Biochemist: The target is alkaline shock protein 23 from Bacillales: MVEAIKNNEVEVHKNSLTFDDQVIKKITGIAANDVDGILALEGGFISGLTDKFKSKGDITKGINVEVGEKQVAIDLVATVEYGKSIPAIFEAVVAKIEGAIAQMTGLQVVEVNLNVSDVKTKREFESEIASKAEPVESGRVS

The starting nanobody, numbered sequentially like the target, is: QVQLQESGGGLVQAGGSLRLSCAASGNIFSLGLMGWYRQAPGKEREFVAAIKRSGNTFYADSVKGRFTISRDNAKNTVYLQMNSLKPEDTAVYYCASLSSGYWGQGTQVTVSS

Folding the sequences together gives this model.
Amino acid sequence: MVEAIKNNEVEVHKNSLTFDDQVIKKITGIAANDVDGILALEGGFISGLTDKFKSKGDITKGINVEVGEKQVAIDLVATVEYGKSIPAIFEAVVAKIEGAIAQMTGLQVVEVNLNVSDVKTKREFESEIASKAEPVESGRVS
Amino acid sequence: QVQLQESGGGLVQAGGSLRLSCAASGNIFSLGLMGWYRQAPGKEREFVAAIKRSGNTFYADSVKGRFTISRDNAKNTVYLQMNSLKPEDTAVYYCASLSSGYWGQGTQVTVSS
């Protein structure tokens, strides 16, 4: 390690700001879920409702990131709503993610890839939410 | 960690209206899909309504046209406007963060005939 040289009236301080992948994934997940037409990200669906009081959903499922010192690449997998323009959803997702990442972290998003793994009607999604809320048979509750 | 607190429950006559509120606090990153569920005595908990952060809404068939879910993202609060209430709407109403699996403690709604 090179020690700071104060004789030249130069003081070198090493301050750094870094972001764990999980932080970038959370920002990304919130931003993507704010887009009309995104029903769910892969694995971000309501898994916790089958274990009524103990399960946690994970908003970062279906999100992979590559985080560098200045740049981020993002891969998403999502279920979209039938009848919405998927290209328009994609453009909105990119804009929301780029804006959120830049504003909160100062990193530049250089790539966003969206894989649409499923398309569901609003009614299909409502039925899934309703069925996952039903109690499971259990002798134990928290 | 997210904490959810319901309010606005109470006793109301059939045909009346009631507005429930759900205030969220803590780690707000978990608030993507929020919703209301209800459980009547001796019955299973059932879905009522849900809303995405975008404002997109989803309803159970039994409440469509009578209930309206909304949210104020700046206040981290979700609302359920219940109109044309019926005795069968009597239940404990729970707020939930469906994307993260957190639940509130519930608020009682009783609709008298």

Structural biologist: All structures and outcomes here are computed predictions, with no experimental test behind them.

Biochemist: What does Thr57→Gln + Tyr59→Lys do to the nanobody?

Structural biologist: Predicted affinity is essentially unchanged, so the starting design remains the running best. Both CDR2 positions keep their hydrogen bonds, 57 to target Lys122 and 59 to target Glu126. These bonds use the binder's backbone, which probably explains the tolerance for different side chains.

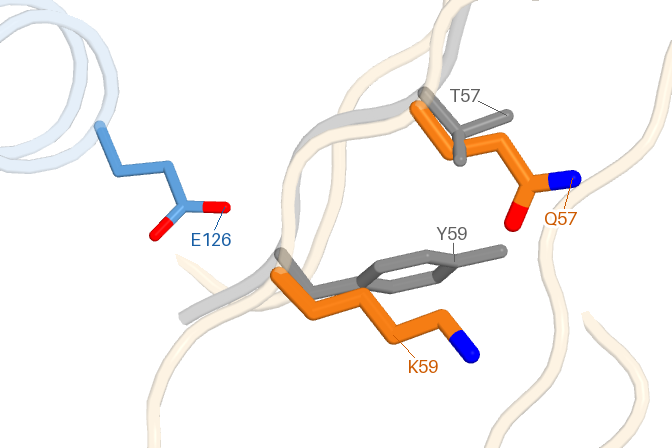
Thr57→Gln + Tyr59→Lys near target Glu126, with old side chains gray, new ones orange and target residues blue. The close-ups each come from a single predicted structure, whose polar contacts are dashed; the text goes by what most predictions agree on, which may be fewer bonds.

Biochemist: And Asn56→Lys + Gly101→Leu?

Structural biologist: Predicted affinity is lower. Asn56 in CDR2 hydrogen-bonds to target Glu81 and Lys122, while Gly101 in CDR3 has no stable contact. A lysine might be repelled by Lys122, but the variant has no reliable binding arrangement to inspect.

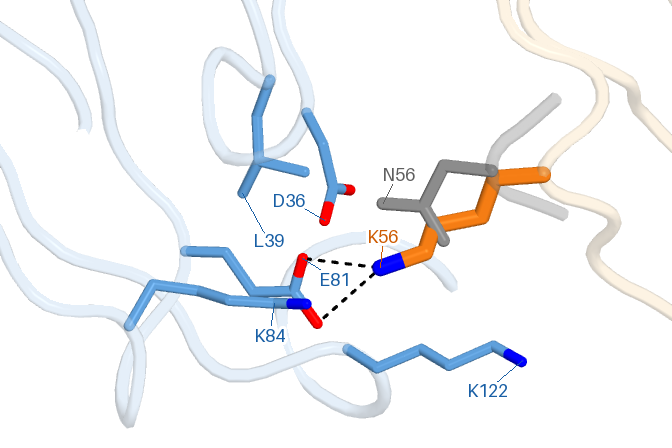
Asn56→Lys with target Asp36, Glu81 and Lys122.

Biochemist: What about Ser99→Phe + Ser100→Ala in CDR3?

Structural biologist: That is a predicted gain, and it becomes the running best. Both serines only graze the target. Ala100 also touches lightly, but Phe99 rests against target Asn33, Ala40, Gly44 and Phe45. In CDR1, Ile28 picks up target Ile30, and Phe29 adds target Gly29 and Ile59. Covering a largely nonpolar patch with a ring plausibly helps, though neither swap is tested alone.

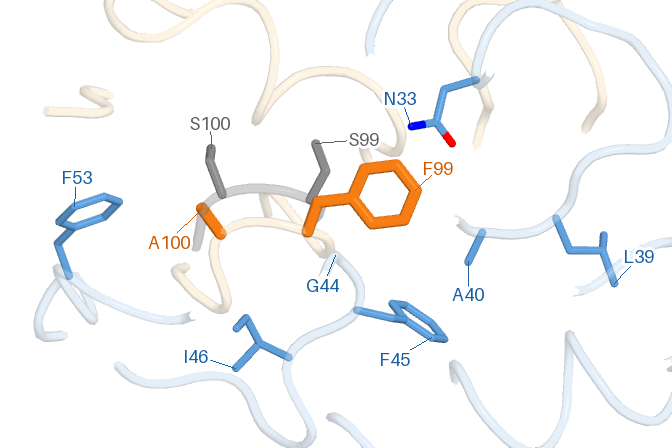
Ser99→Phe + Ser100→Ala with target Asn33, Ala40, Gly44 and Phe45.

Biochemist: With those carried forward, how does Leu33→Glu + Gly101→Ala fare?

Structural biologist: It is predicted to bind much more weakly. Leu33 in CDR1 lies against target Phe45 and Phe125, an unfavorable setting for a charge, and glutamate merely brushes target Asn33. Ala101 loses the glycine's backbone hydrogen bond with target Thr50. The binder shifts, and the recently gained CDR1 contacts disappear.

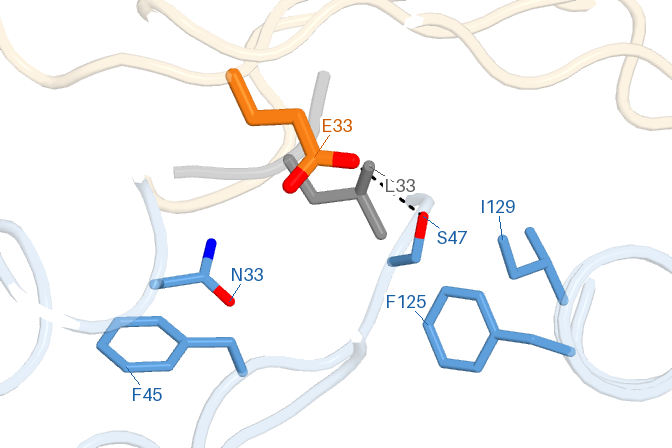
Leu33→Glu with target Asn33, Phe45 and Phe125.

Biochemist: What happens with Lys52→Val + Asn56→His in CDR2?

Structural biologist: Predicted affinity decreases sharply. Lys52 hydrogen-bonds to the backbone of target Asn33, Ile38 and Leu39, which suits a long side chain tipped with an amino group. Valine cannot do that, and Asn56's bond to target Lys122 is also at stake. No dependable complex emerges, so this reasoning rests on the old contacts.

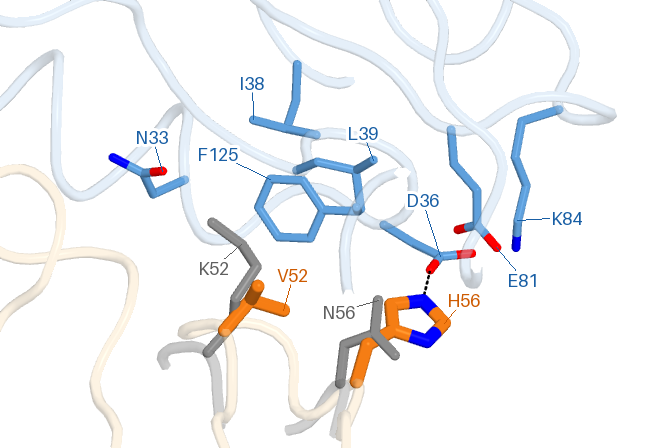
Lys52→Val + Asn56→His with target Asn33, Asp36, Ile38 and Leu39.

Biochemist: And Asn27→Trp + Leu98→Gly?

Structural biologist: A large predicted loss. Position 27 in CDR1 skims the target with either residue. In CDR3, Leu98 nestles against target Phe45 and Ile129, and glycine leaves nothing to fill that space, a likely cost. The binder moves, finding target Met104 and Leu49 but losing CDR1 contacts with target Gly29, Ile30 and Ile59.

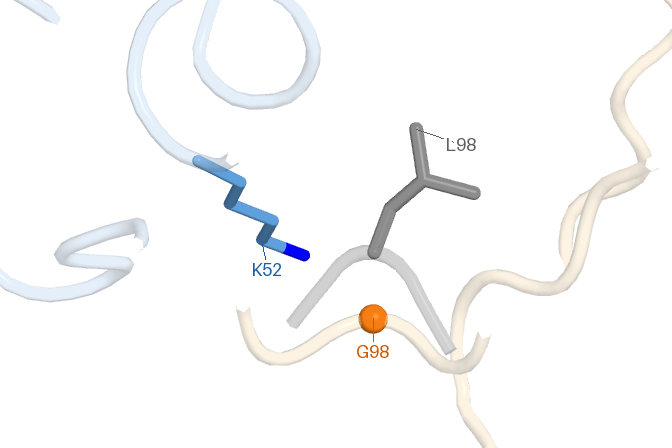
Leu98→Gly near target Lys52, with the old binder overlaid on the new pose.

Biochemist: How about Ser54→Phe + Ser97→Asn?

Structural biologist: Predicted affinity is far lower. Ser54 in CDR2 sits against target Asp34, and Ser97 in CDR3 just reaches target Leu49. A bulky nonpolar ring may fit poorly beside the aspartate, but the variant's placement is too uncertain to say.

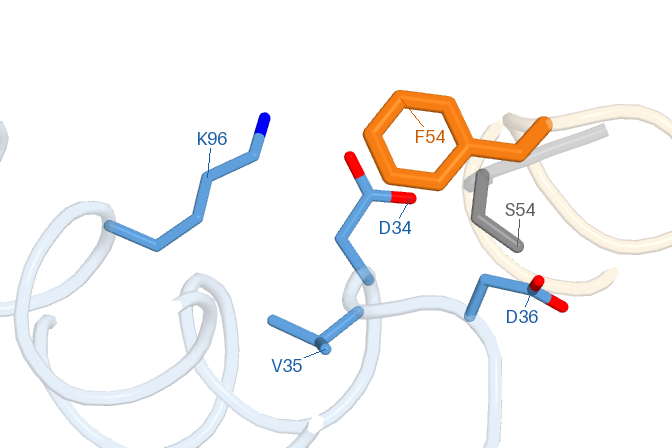
Ser54→Phe with target Asp34, Val35 and Asp36.

Biochemist: What comes of Arg53→Lys + Leu98→Phe?

Structural biologist: The variant is predicted to bind far more weakly. Lys53 in CDR2 keeps the arginine's contact with target Asp34. Phe98 retains target Phe45 but trades Ile129 for Leu49, while CDR1 loses contacts with target Gly29, Ile30 and Phe125. I suspect that shape matters at 98 as well as hydrophobicity.

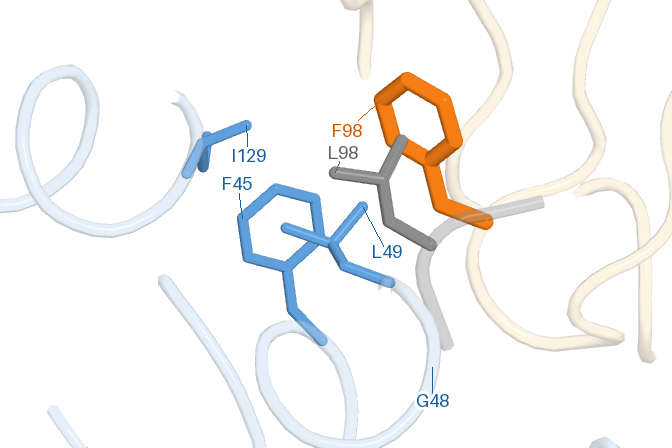
Leu98→Phe with target Phe45, Leu49 and Ile129.

Biochemist: And Ser54→Tyr + Ala96→Tyr?

Structural biologist: Predicted affinity drops steeply, and no trustworthy arrangement is found. Large rings replace two small residues, one against target Asp34 and the other, at the base of CDR3, grazing target Leu49. Crowding at either could be responsible.

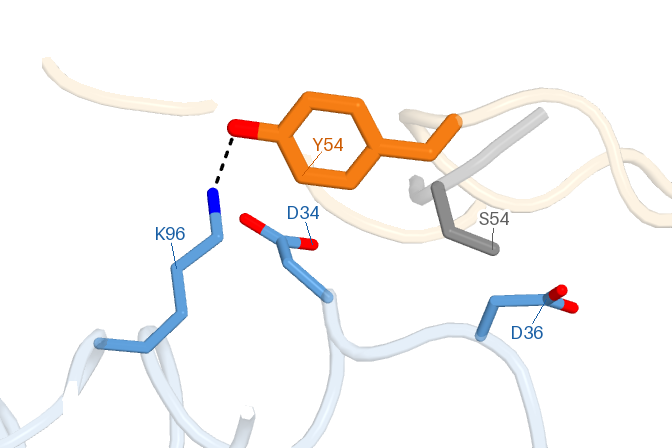
Ser54→Tyr with target Asp34, Asp36 and Lys96.

Biochemist: What does Asn27→Val + Tyr102→Ser give?

Structural biologist: A predicted loss. Val27 gives up faint contacts with target Lys26 and Ile59. Tyr102 in CDR3 lies along target Asp51, Lys52 and Phe53, and the much smaller serine holds none of them, which may matter more. Binder Phe29 also loses target Gly29, and Ser54 loses target Asp34.

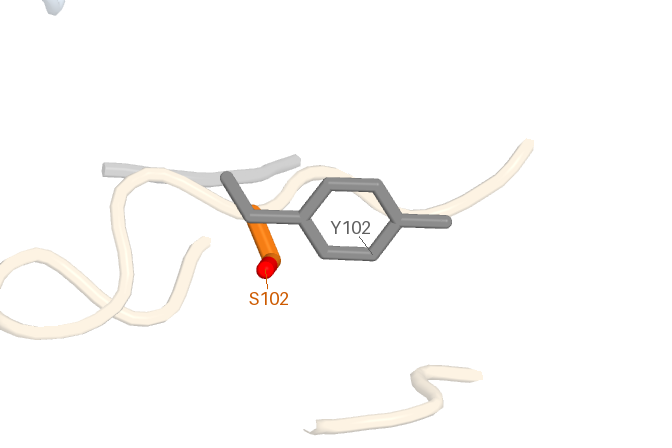
Tyr102→Ser, with the old binder overlaid on the new pose and no target residue close enough to draw.

Biochemist: How does Ala96→Gln + Phe99→Tyr do?

Structural biologist: Predicted affinity decreases. Gln96 loses the light touch on target Leu49, and Tyr99 keeps only target Phe45 from the phenylalanine's patch. The binder shifts, and its framework Trp103 leaves target Leu49. The added hydroxyl may be hard to accommodate, though the glutamine could equally be the cause.

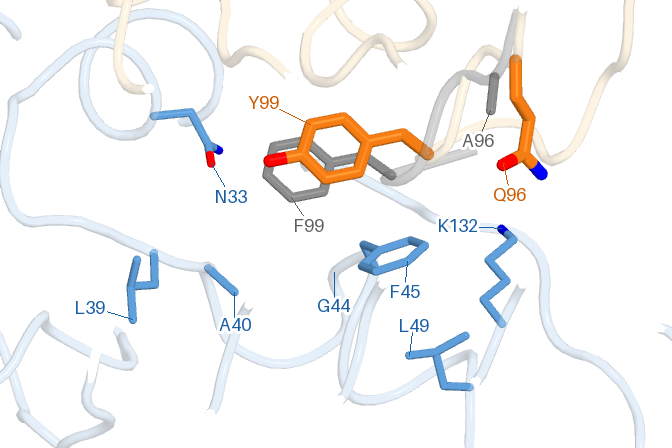
Ala96→Gln + Phe99→Tyr with target Ala40, Gly44, Phe45 and Leu49.

Biochemist: What about Gly32→Leu + Ser54→Asn?

Structural biologist: Predicted affinity increases, making this the running best. Gly32 in CDR1 has no lasting contact, whereas leucine reaches target Ile30 and Asn33, although binder Phe99 lets go of that asparagine. Asn54 stays against target Asp34 and adds a hydrogen bond to its backbone. A compact polar group seems to suit 54 better than the rings do, but either swap could supply the gain.

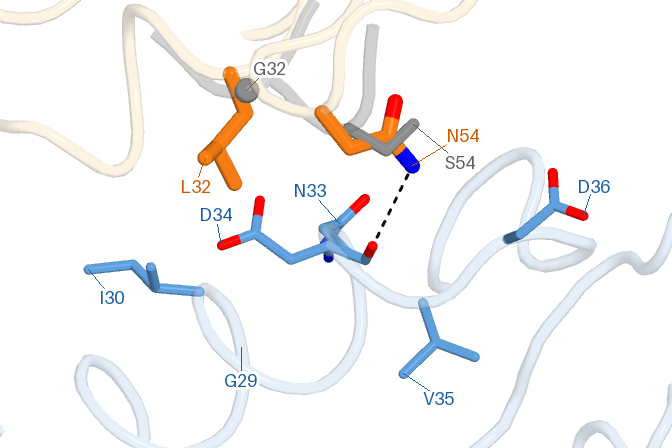
Gly32→Leu + Ser54→Asn with target Ile30, Asn33 and Asp34.

Biochemist: Building on that, what does Ala50→Trp + Tyr59→Lys do?

Structural biologist: It is predicted to bind more weakly. Lys59 preserves the backbone bond to target Glu126, and Trp50 in CDR2 presses on target Ile129, which alanine hardly reaches. But the binder shifts: framework Tyr37 loses target Ile129 and Ala133, and Lys52 loses its bond to the target's Asn33 backbone. Since Lys59 appears earlier in a neutral variant, the tryptophan's bulk is the likelier cause.

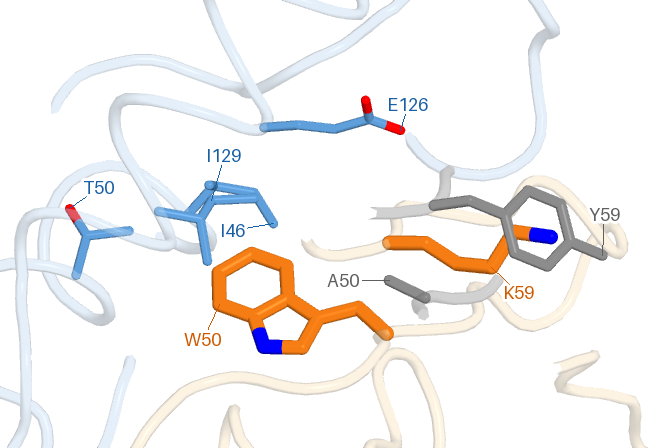
Ala50→Trp + Tyr59→Lys with target Glu126 and Ile129.

Biochemist: And Phe58→Ile + Gly101→Ser?

Structural biologist: Predicted affinity is much lower. Phe58 in CDR2 spans target Leu39, Lys122, Phe125, Glu126 and Ile129, while isoleucine reaches only Phe125 and Glu126. That glutamate also loses its hydrogen bond with binder Tyr59 and its salt bridge with binder Lys64. Ser101 gains a bond to the backbone of target Ile46, apparently too little to compensate.

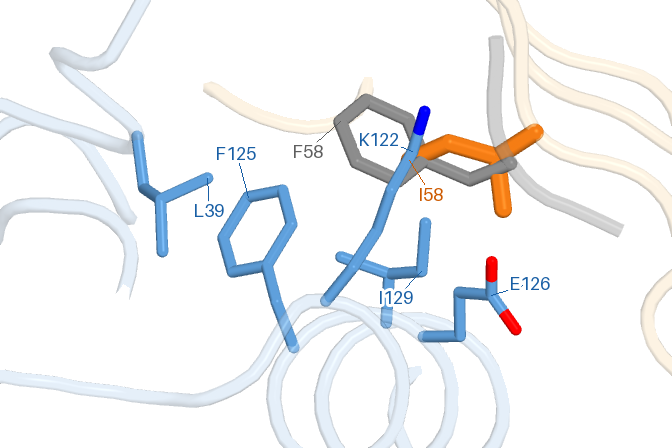
Phe58→Ile with target Leu39, Lys122, Phe125, Glu126 and Ile129.

Biochemist: What is the effect of Phe29→Leu + Phe99→Asn?

Structural biologist: Predicted affinity is about the same, so the running best stays. Leu29 keeps target Gly29 and Ile59 and exchanges Thr60 for Lys26. Asn99 retains only target Gly44, while binder Arg53 gains target Ile30. The contacts don't clearly explain why losing both rings costs so little, but Phe99 appears dispensable in this combination.

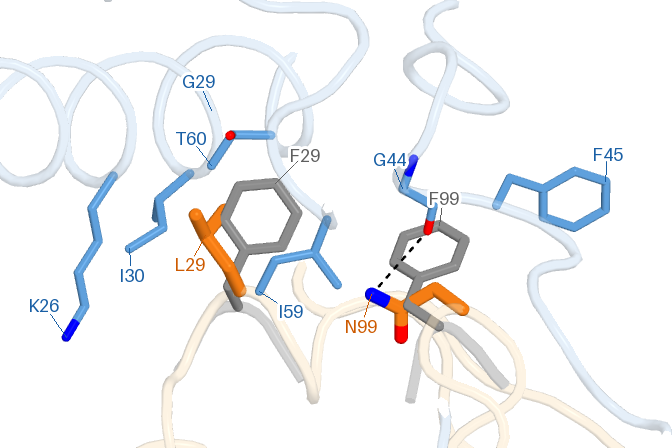
Phe29→Leu + Phe99→Asn with target Lys26, Gly29, Gly44, Phe45 and Ile59.

Biochemist: How about Ile28→Thr + Leu98→Ile?

Structural biologist: This variant is predicted to bind more tightly and becomes the running best. Thr28 still meets target Ile30, and Ile98 still meets target Phe45 and Ile129. Isoleucine's different branching might fit more snugly, but the unchanged contacts don't account for the gain.

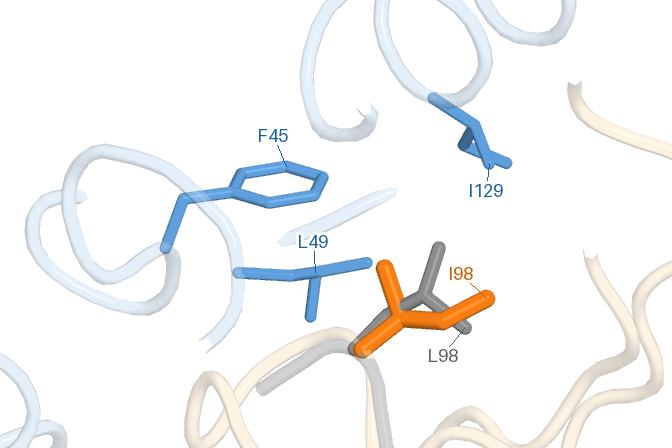
Leu98→Ile with target Phe45, Leu49 and Ile129.

Biochemist: And from there, Leu32→Trp + Lys52→Asn?

Structural biologist: The predicted loss is large. Trp32 keeps target Asn33 but loses Ile30. Asn52, probably too short, makes none of the lysine's bonds to the backbone of target Asn33, Ile38 and Leu39. Binder Asn56 also loses a hydrogen bond to target Asp36. Both variants replacing Lys52 fare poorly, which suggests an anchoring role, although each carries a second swap.

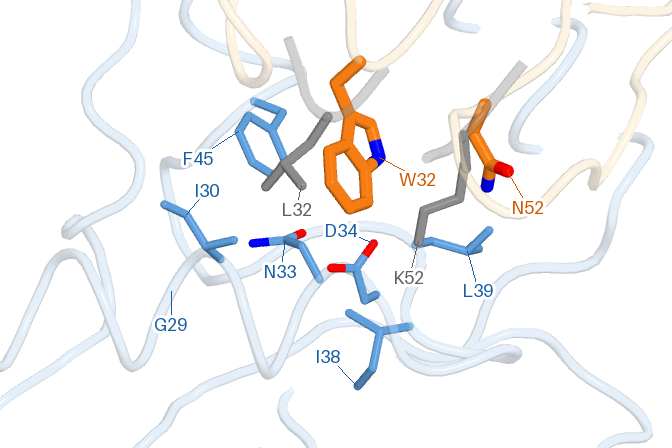
Leu32→Trp + Lys52→Asn with target Ile30, Asn33, Ile38 and Leu39.

Biochemist: Which design comes out best overall?

Structural biologist: The one carrying Ile28→Thr + Gly32→Leu + Ser54→Asn + Leu98→Ile + Ser99→Phe + Ser100→Ala. Its predicted affinity is far higher than the starting design's, and its interface is modelled with confidence.

Its sequence is: QVQLQESGGGLVQAGGSLRLSCAASGNTFSLLLMGWYRQAPGKEREFVAAIKRNGNTFYADSVKGRFTISRDNAKNTVYLQMNSLKPEDTAVYYCASIFAGYWGQGTQVTVSS

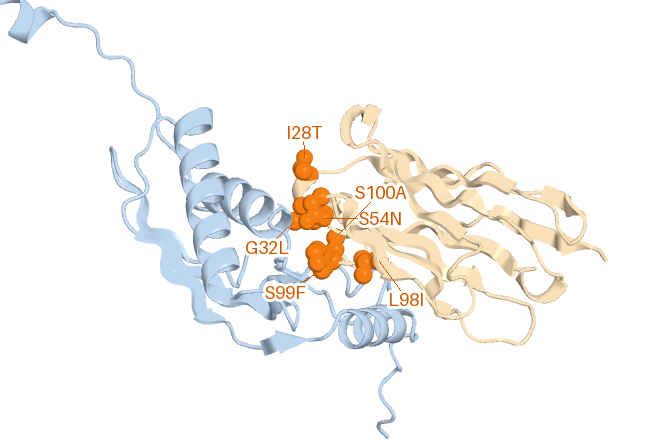
The final complex, with the target pale blue, the binder pale orange and side chains that differ from the start as orange spheres.

Biochemist: So what does this target want from a binder?

Structural biologist: With the caution that every swap comes paired, the predictions favor well-fitted hydrophobic side chains around target Phe45, Phe125 and Ile129: leucine at binder position 33, a broad ring at 58 and a medium aliphatic residue at 98. Leu32 covers target Ile30. Phe99 covers target Ala40, Gly44 and Phe45, though it seems replaceable, as does Phe29.

On the polar side, they favor Lys52 reaching the target backbone, with compact hydrogen-bonding residues at 54 and 56 near target Asp34 and Asp36. Binder positions 57 and 59 bond through their backbone and appear tolerant, while framework Asp61 and Lys64 form salt bridges with target Arg123 and Glu126.

The predictions argue against a charge at binder position 33, shortening Lys52, shrinking Phe58 or Tyr102, and glycine or phenylalanine at 98. They also disfavor replacing Gly101 and placing bulky rings at 50, 54 or 96.